Substitutions in a minibinder against an SbtR-like C-terminal domain

The binder covers a mostly helical surface of a transcriptional regulator SbtR-like C-terminal domain-containing protein. Two helical stretches and the loop region between them present a mixture of hydrophobic, charged and histidine side chains.

Target sequence, possibly one domain of the protein: MAEPAEPAVVRLRAALRTFAEIQYDSARHHGGELAALLHSGEHVDRARQRLREFVENLIAEAAQDGDLRDDVAAGELAGYCLHALTAAGTVDSHDAVHRLVAVTLAGLGTPAPPP

Starting binder, 82 residues: GSEEELYRLAQNPEFKRRFRRQARRYPNPLIRYIARQKDPAQAFIDVLLEYMNDPEKLRYESEGGGQEFLVFIAIFLFILAA

Here is the predicted structure of the unmutated complex.
Amino acid sequence: MAEPAEPAVVRLRAALRTFAEIQYDSARHHGGELAALLHSGEHVDRARQRLREFVENLIAEAAQDGDLRDDVAAGELAGYCLHALTAAGTVDSHDAVHRLVAVTLAGLGTPAPPP
Amino acid sequence: GSEEELYRLAQNPEFKRRFRRQARRYPNPLIRYIARQKDPAQAFIDVLLEYMNDPEKLRYESEGGGQEFLVFIAIFLFILAA
Repeated sequence: MAEPAEPAVVRLRAALRTFAEIQYDSARHHGGELAALLHSGEHVDRARQRLREFVENLIAEAAQDGDLRDDVAAGELAGYCLHALTAAGTVDSHDAVHRLVAVTLAGLGTPAPPP
Repeated sequence: GSEEELYRLAQNPEFKRRFRRQARRYPNPLIRYIARQKDPAQAFIDVLLEYMNDPEKLRYESEGGGQEFLVFIAIFLFILAA
């Protein structure tokens, strides 16, 4: 590795933002008809698992760095993030997408003081 | 087997069109490299299968785009599974 990786929480934020932007863009185009070309859900299931593992690993690493909470299992937080950000397909602007990412990440941080 | 149907999908003109659209939207170094190949959709499936079959490869191949490629796995899923 020629350059040290950015902190895991920074890499996680970038990944979640990209995922959310994909949800936003995809809601404006119908997918799904291509799925009929695959005989089974095997490829879809495996790809979903890899995505969840990717997010889970970043969350776990960021928690080890002290940048995210460690009182909830990283796998549960990964499921939370990916599920929550599917809502990006329902919003009407990139600004709203960015706000959803920010809210989602806030749920991953150390418990914030009450307002 | 099951890998063969992914390569058949790579030959589908609509898949190729959607891949080209996504590649223009996310022009990171990995996607740019794939887009320059003789058959970019097939090269995308080649790389996708590497990640699906060996998750450790992502850690070793990152050139600033590896994490975004895993999110492109999500694009693949979302377009296909809807």

All structures and binding outcomes here are computed, and none has been tested by experiment. Each variant is built on and compared with the baseline, the best design so far.

1. Ser2→Ala changes a binder loop residue that hydrogen-bonds to target Glu42 and, through backbone, to His43. The takeaway is that predicted binding deteriorates. Alanine only grazes those residues, and backbone bonds to target Arg50 and Ala35 disappear elsewhere. The serine hydroxyl may help settle this end of the binder.

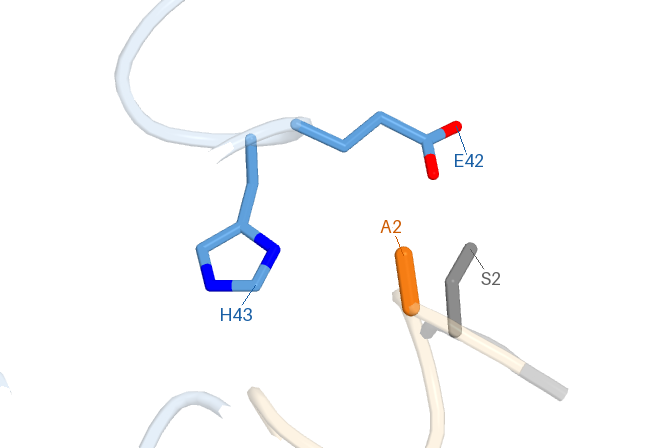
Ser2→Ala beside target Glu42 and His43, with the old side chain gray, the new one orange and target residues blue. Only one of the repeated predictions is pictured each time, with dashes for its possible hydrogen bonds; the description keeps to bonds found in a majority of the models.

2. Glu14→Leu, in binder helix 2, replaces a side chain resting against target Leu34. It leaves an equally good binder by prediction and is not kept. Leucine makes the same contact, so added hydrophobicity seems to buy nothing. Binder Ser2 loses its bond to target Glu42, suggesting that this bond alone does not explain variant 1.

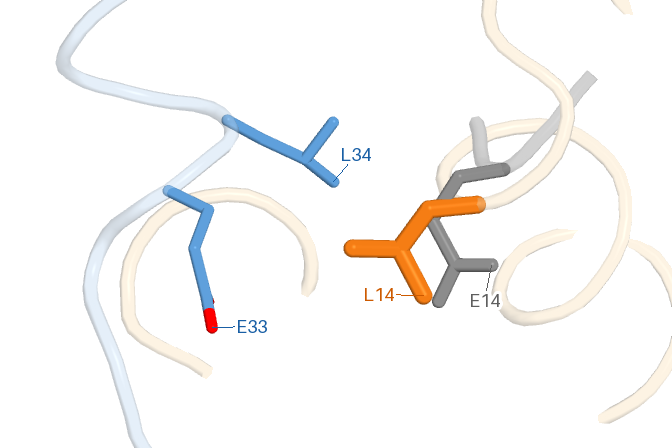
Glu14→Leu near target Glu33 and Leu34.

3. Leu80→Phe alters a residue in binder helix 6 that packs against target Leu34 and Ala35 and pairs backbone to backbone with Ala35. Owing to this substitution, the modelled complex weakens. Phenylalanine keeps Leu34 but loses Ala35, perhaps because the ring is too bulky to let the backbones meet.

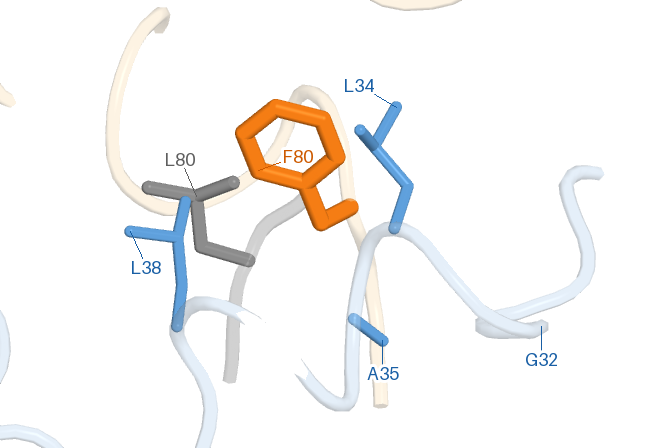
Leu80→Phe among target Gly32, Leu34, Ala35 and Leu38.

4. Arg25→Ala removes the helix 2 side chain that forms a salt bridge with target Asp25. This variant is predicted to bind far more weakly than the baseline. No reliable bound arrangement emerges. Alanine has neither the reach nor the charge to pair with aspartate, which likely accounts for the loss.

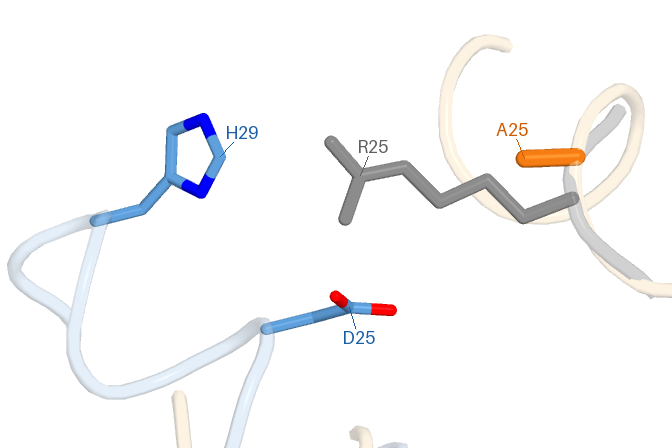
Arg25→Ala, overlaid on the baseline pose, near target Asp25 and His29.

5. Leu6→Ile, in binder helix 1, reshapes a side chain lying against target His43. The substitution makes the design bind much worse in the model, and its placement becomes uncertain. Isoleucine is just as hydrophobic but branches nearer the backbone, so shape probably matters here.

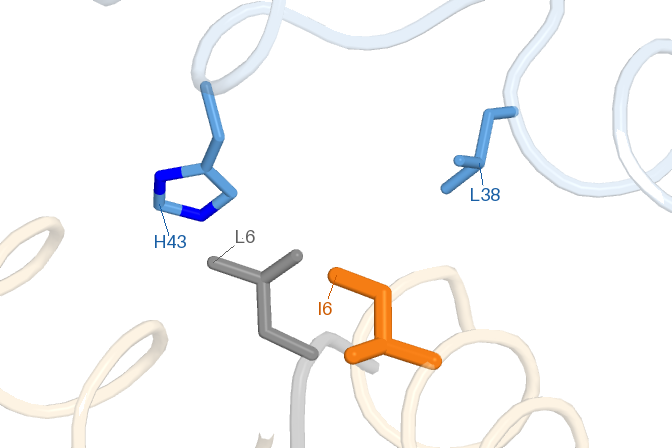
Leu6→Ile beside target Leu38 and His43.

6. Ala74→Gln and Ile79→Leu change helix 6 residues that only brush target Phe19 and Leu34, respectively. Predicted binding holds steady, and neither is kept. Gln74 reaches target Phe19, Ile22 and Leu51, while Leu79 stays peripheral. The cost of putting a polar amide among hydrophobic residues may offset the added packing.

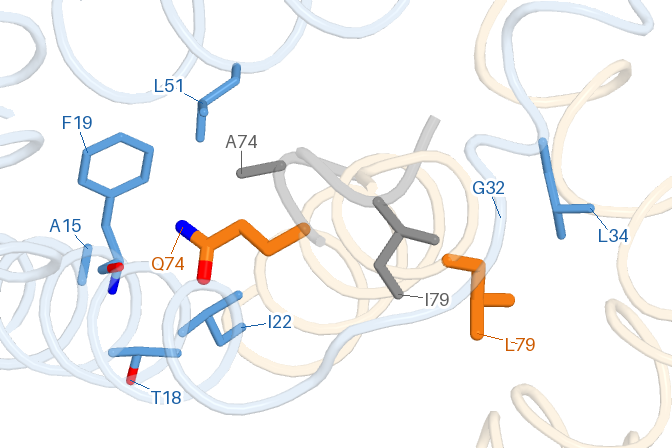
Ala74→Gln and Ile79→Leu with target Phe19, Ile22, Leu34 and Leu51 among the residues drawn.

7. Glu5→Asp and Phe78→Ile come together. Binder Glu5 lies against target Leu38, His39 and His43 and hydrogen-bonds to the His39 backbone, while binder Phe78 meets target Gln23 and Ser26. The pair leaves a weaker predicted binder, with no dependable pose. Both replacements are smaller and may fall short of their partners, but their effects cannot be separated.

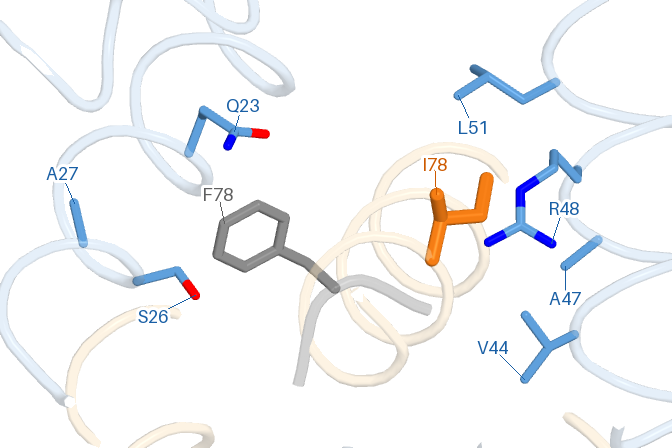
Phe78→Ile near target Gln23, Ser26 and Arg48.

8. Leu6→Gln again changes the binder side chain that rests on target His43. With it, the modelled complex weakens sharply, and the binder cannot be placed with confidence. Since a polar replacement and a hydrophobic isomer both fare badly, the site seems to favor leucine's particular combination of shape and nonpolar surface.

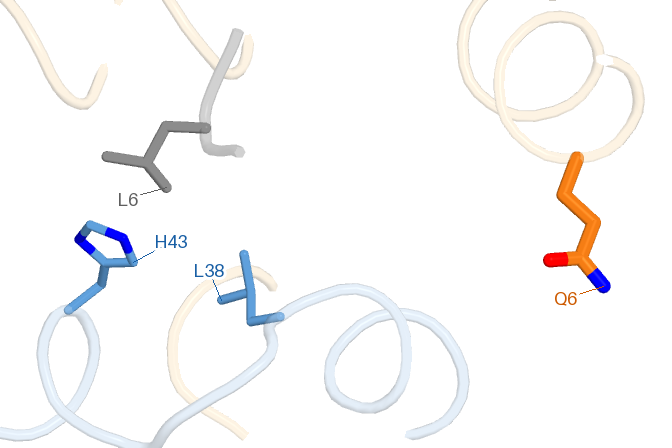
Leu6→Gln, overlaid on the baseline pose, beside target Leu38 and His43.

9. Leu77→Met replaces a helix 6 residue seated against target Val44, Ala47 and Arg48. This variant is expected to bind about as strongly as the baseline and is not carried forward. Methionine retains only Arg48, suggesting some latitude for a flexible hydrophobic side chain.

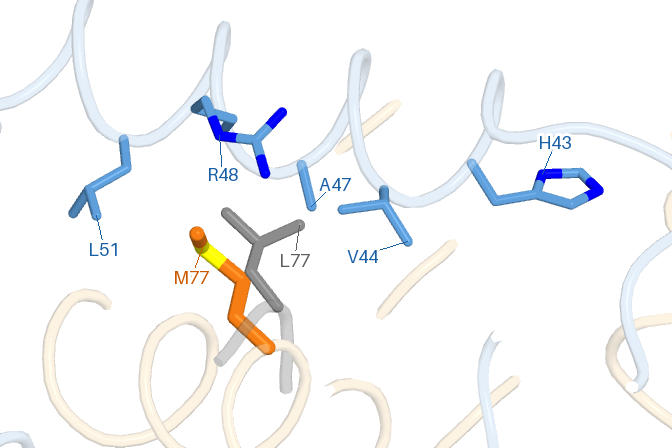
Leu77→Met near target Val44, Ala47 and Arg48.

10. Phe15→Ile, in binder helix 2, removes a ring that contacts target Leu34. It makes predicted binding much worse and yields no trustworthy pose. The ring may cover Leu34 better or support the binder's own fold; the contacts do not settle which.

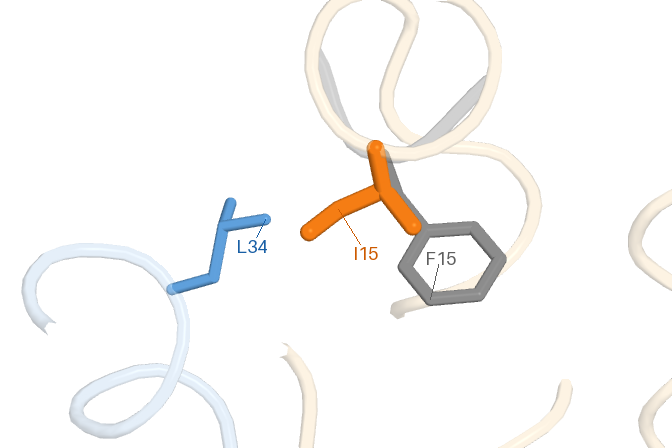
Phe15→Ile, overlaid on the baseline pose, beside target Leu34.

11. Met52→Leu changes a helix 4 residue that packs against target His43 and Arg46 and makes a backbone hydrogen bond with Arg50. Here, predicted binding improves, and the variant becomes the baseline. Leucine sits against Arg46 and Ala47, with backbone bonds to Arg46 and Arg50. Its more compact, less flexible side chain may seat better on this target helix.

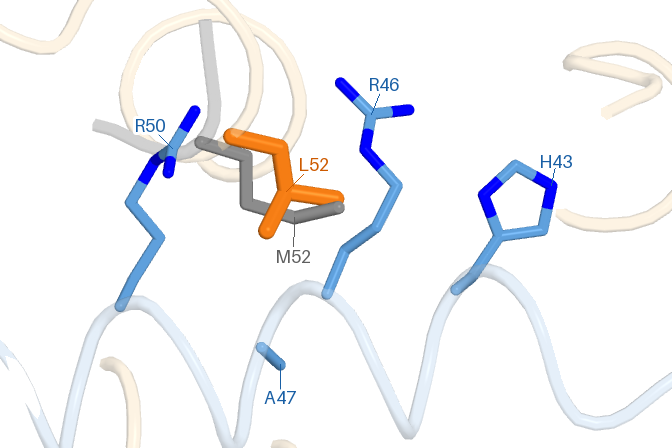
Met52→Leu among target His43, Arg46, Ala47 and Arg50.

12. Gln22→Leu alters a helix 2 residue in only glancing contact with target Ile22, Asp25 and Ser26. It leaves a stronger predicted binder and is kept alongside Leu52. Leucine also skims target His30, but its contacts remain light and do not explain the gain. It may stabilize the binder helix or be easier to shield from water.

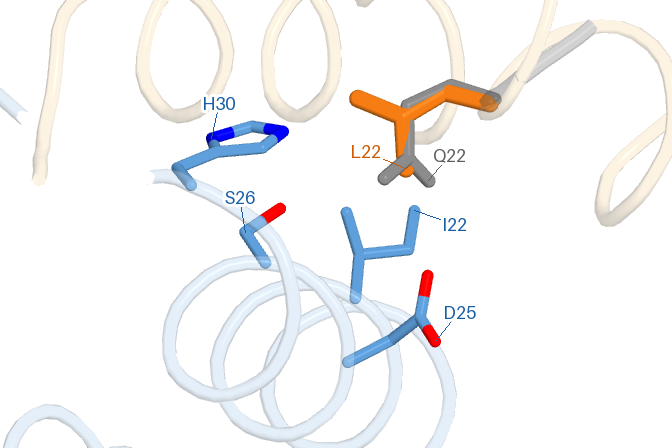
Gln22→Leu near target Ile22, Asp25, Ser26 and His30.

13. Leu9→Phe and Leu70→Glu are made together. In the baseline, binder Leu9 touches target Leu37 and Leu38, and binder Leu70 touches target Ala15, Thr18 and Phe54. Owing to the pair, the modelled complex weakens greatly. Phe9 adds target Leu34 while binder Phe15 loses it, and Glu70 keeps only Phe54. Crowding around Leu34 or a charge in a largely nonpolar patch could each be responsible.

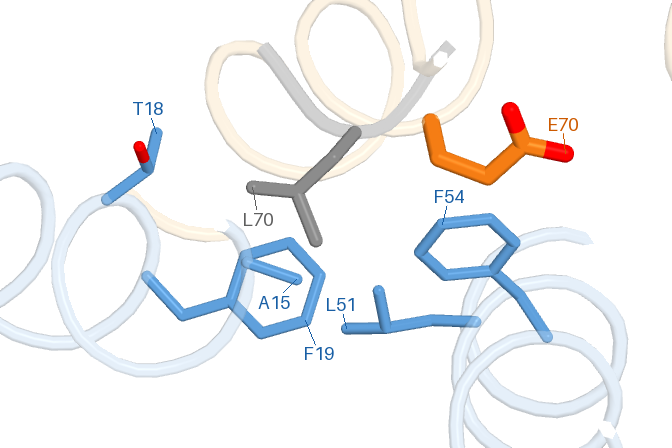
Leu70→Glu near target Ala15, Thr18 and Phe54.

14. Gly66→Glu changes a helix 6 position just within reach of target Phe54, and Ala82→Ser changes the binder's last residue, which rests on target Gly32. This variant is predicted to bind more strongly than the baseline, and both substitutions are kept. Glu66 packs against target Arg11 and Phe54 and forms a salt bridge with Arg11. Ser82 adds target Glu33, and binder Glu63 now engages target Glu6 and Arg11. The charge pairing is a plausible cause, though neither substitution is tested alone.

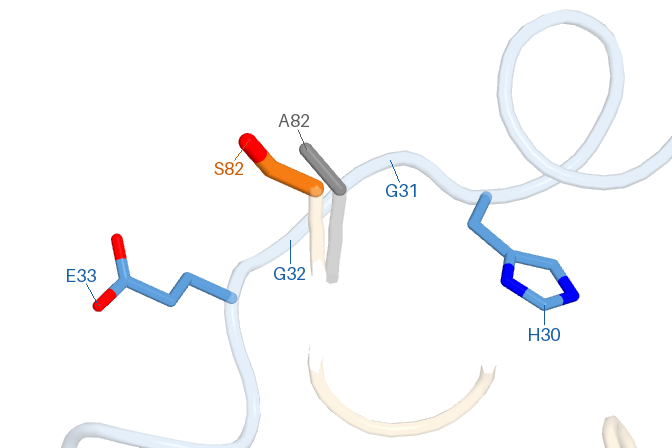
Ala82→Ser beside target His30, Gly31, Gly32 and Glu33.

15. Glu5→Ile replaces the helix 1 residue that now lies against target Leu38 and His39 and hydrogen-bonds to the His39 backbone and side chain. The substitution makes the design bind far worse by prediction. Isoleucine keeps only Leu38, and binder Leu9 loses target Leu37. Together with variant 7, this suggests a need for both glutamate's reach and its hydrogen-bonding tip.

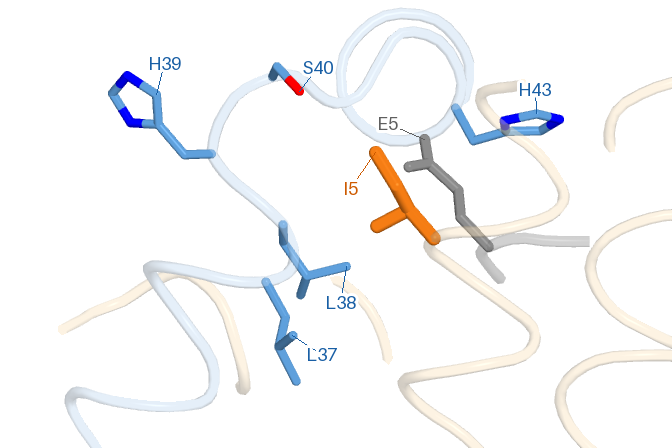
Glu5→Ile near target Leu37, Leu38, His39 and His43.

16. Arg18→Asn and Arg21→Ala both fall in binder helix 2. Arg18 packs against target His30 and Leu34 and bonds to the Gly32 backbone. Arg21 forms a salt bridge with target Asp25 and both packs against and hydrogen-bonds to His29. Predicted binding deteriorates severely. Asn18 scarcely reaches Leu34, and Ala21 makes no stable contact. Long side chains seem necessary to span this gap, although the loss cannot be assigned to either position.

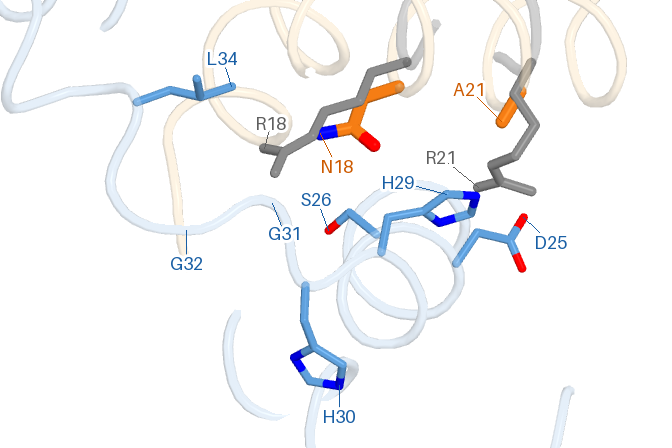
Arg18→Asn and Arg21→Ala near target Asp25, His29, His30, Gly32 and Leu34.

17. Arg21→Phe changes the binder's partner for target Asp25 and His29 on its own. It leaves an equally good predicted binder and is not kept. The ring packs against both residues without the polar bonds, and binder Leu22 and Tyr26 gain contacts with target Ile22 and Glu21, respectively. Packing can apparently stand in for charge at this position.

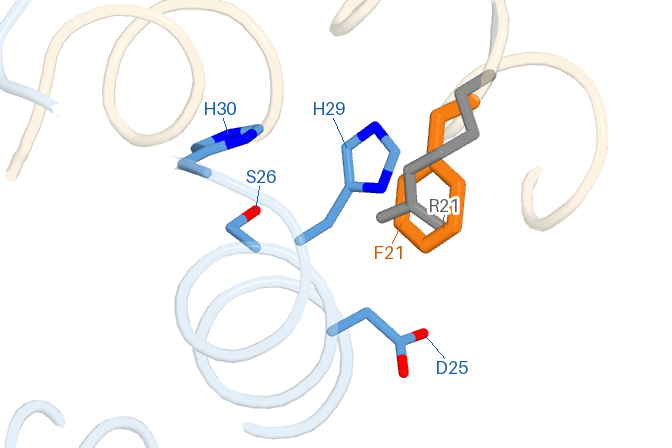
Arg21→Phe beside target Asp25, Ser26, His29 and His30.

The best design carries Gln22→Leu, Met52→Leu, Gly66→Glu and Ala82→Ser. It is predicted to bind far better than the starting design, with a confidently modelled interface.

Final sequence: GSEEELYRLAQNPEFKRRFRRLARRYPNPLIRYIARQKDPAQAFIDVLLEYLNDPEKLRYESEGGEQEFLVFIAIFLFILAS

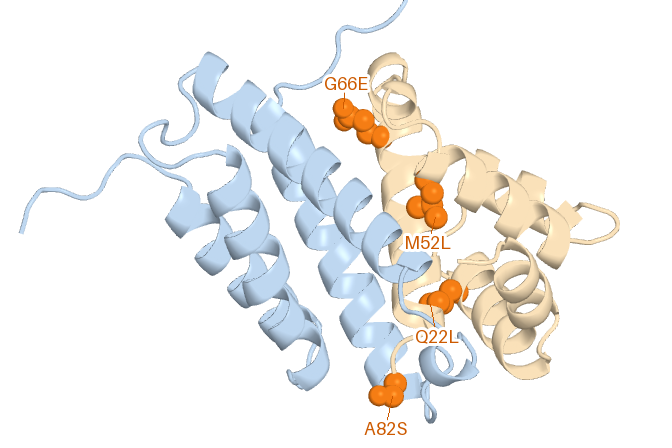
The final complex, with the target pale blue, the binder pale orange and side chains that differ from the start as orange spheres.

Against this target, the predictions favor well-fitted hydrophobic side chains flanked by long polar ones. Around target Leu34 to His43, they favor binder Leu6, Phe15 and Leu80 for shape, and Glu5 for hydrogen bonds to His39. Binder Leu52 suits the helix bearing target Arg46 and Arg50, and leucine is also preferred to glutamine at binder position 22.

For charge pairing, the predictions favor binder Arg25 opposite target Asp25 and, with less certainty, binder Glu66 opposite target Arg11, accompanied by Ser82. Binder Arg18, Leu70 and Phe78 make extensive contacts and look worth retaining, though each is changed only in a pair. Binder position 21 accepts arginine or phenylalanine, position 14 glutamate or leucine, and position 77 leucine or methionine.

The predictions argue against alanine at binder positions 2 and 25, isoleucine at 5, 6 and 15, glutamine at 6 and a bulky ring at 80. Hydrophobicity alone is a poor guide on this surface, where a side chain also needs the shape and reach to meet its partner.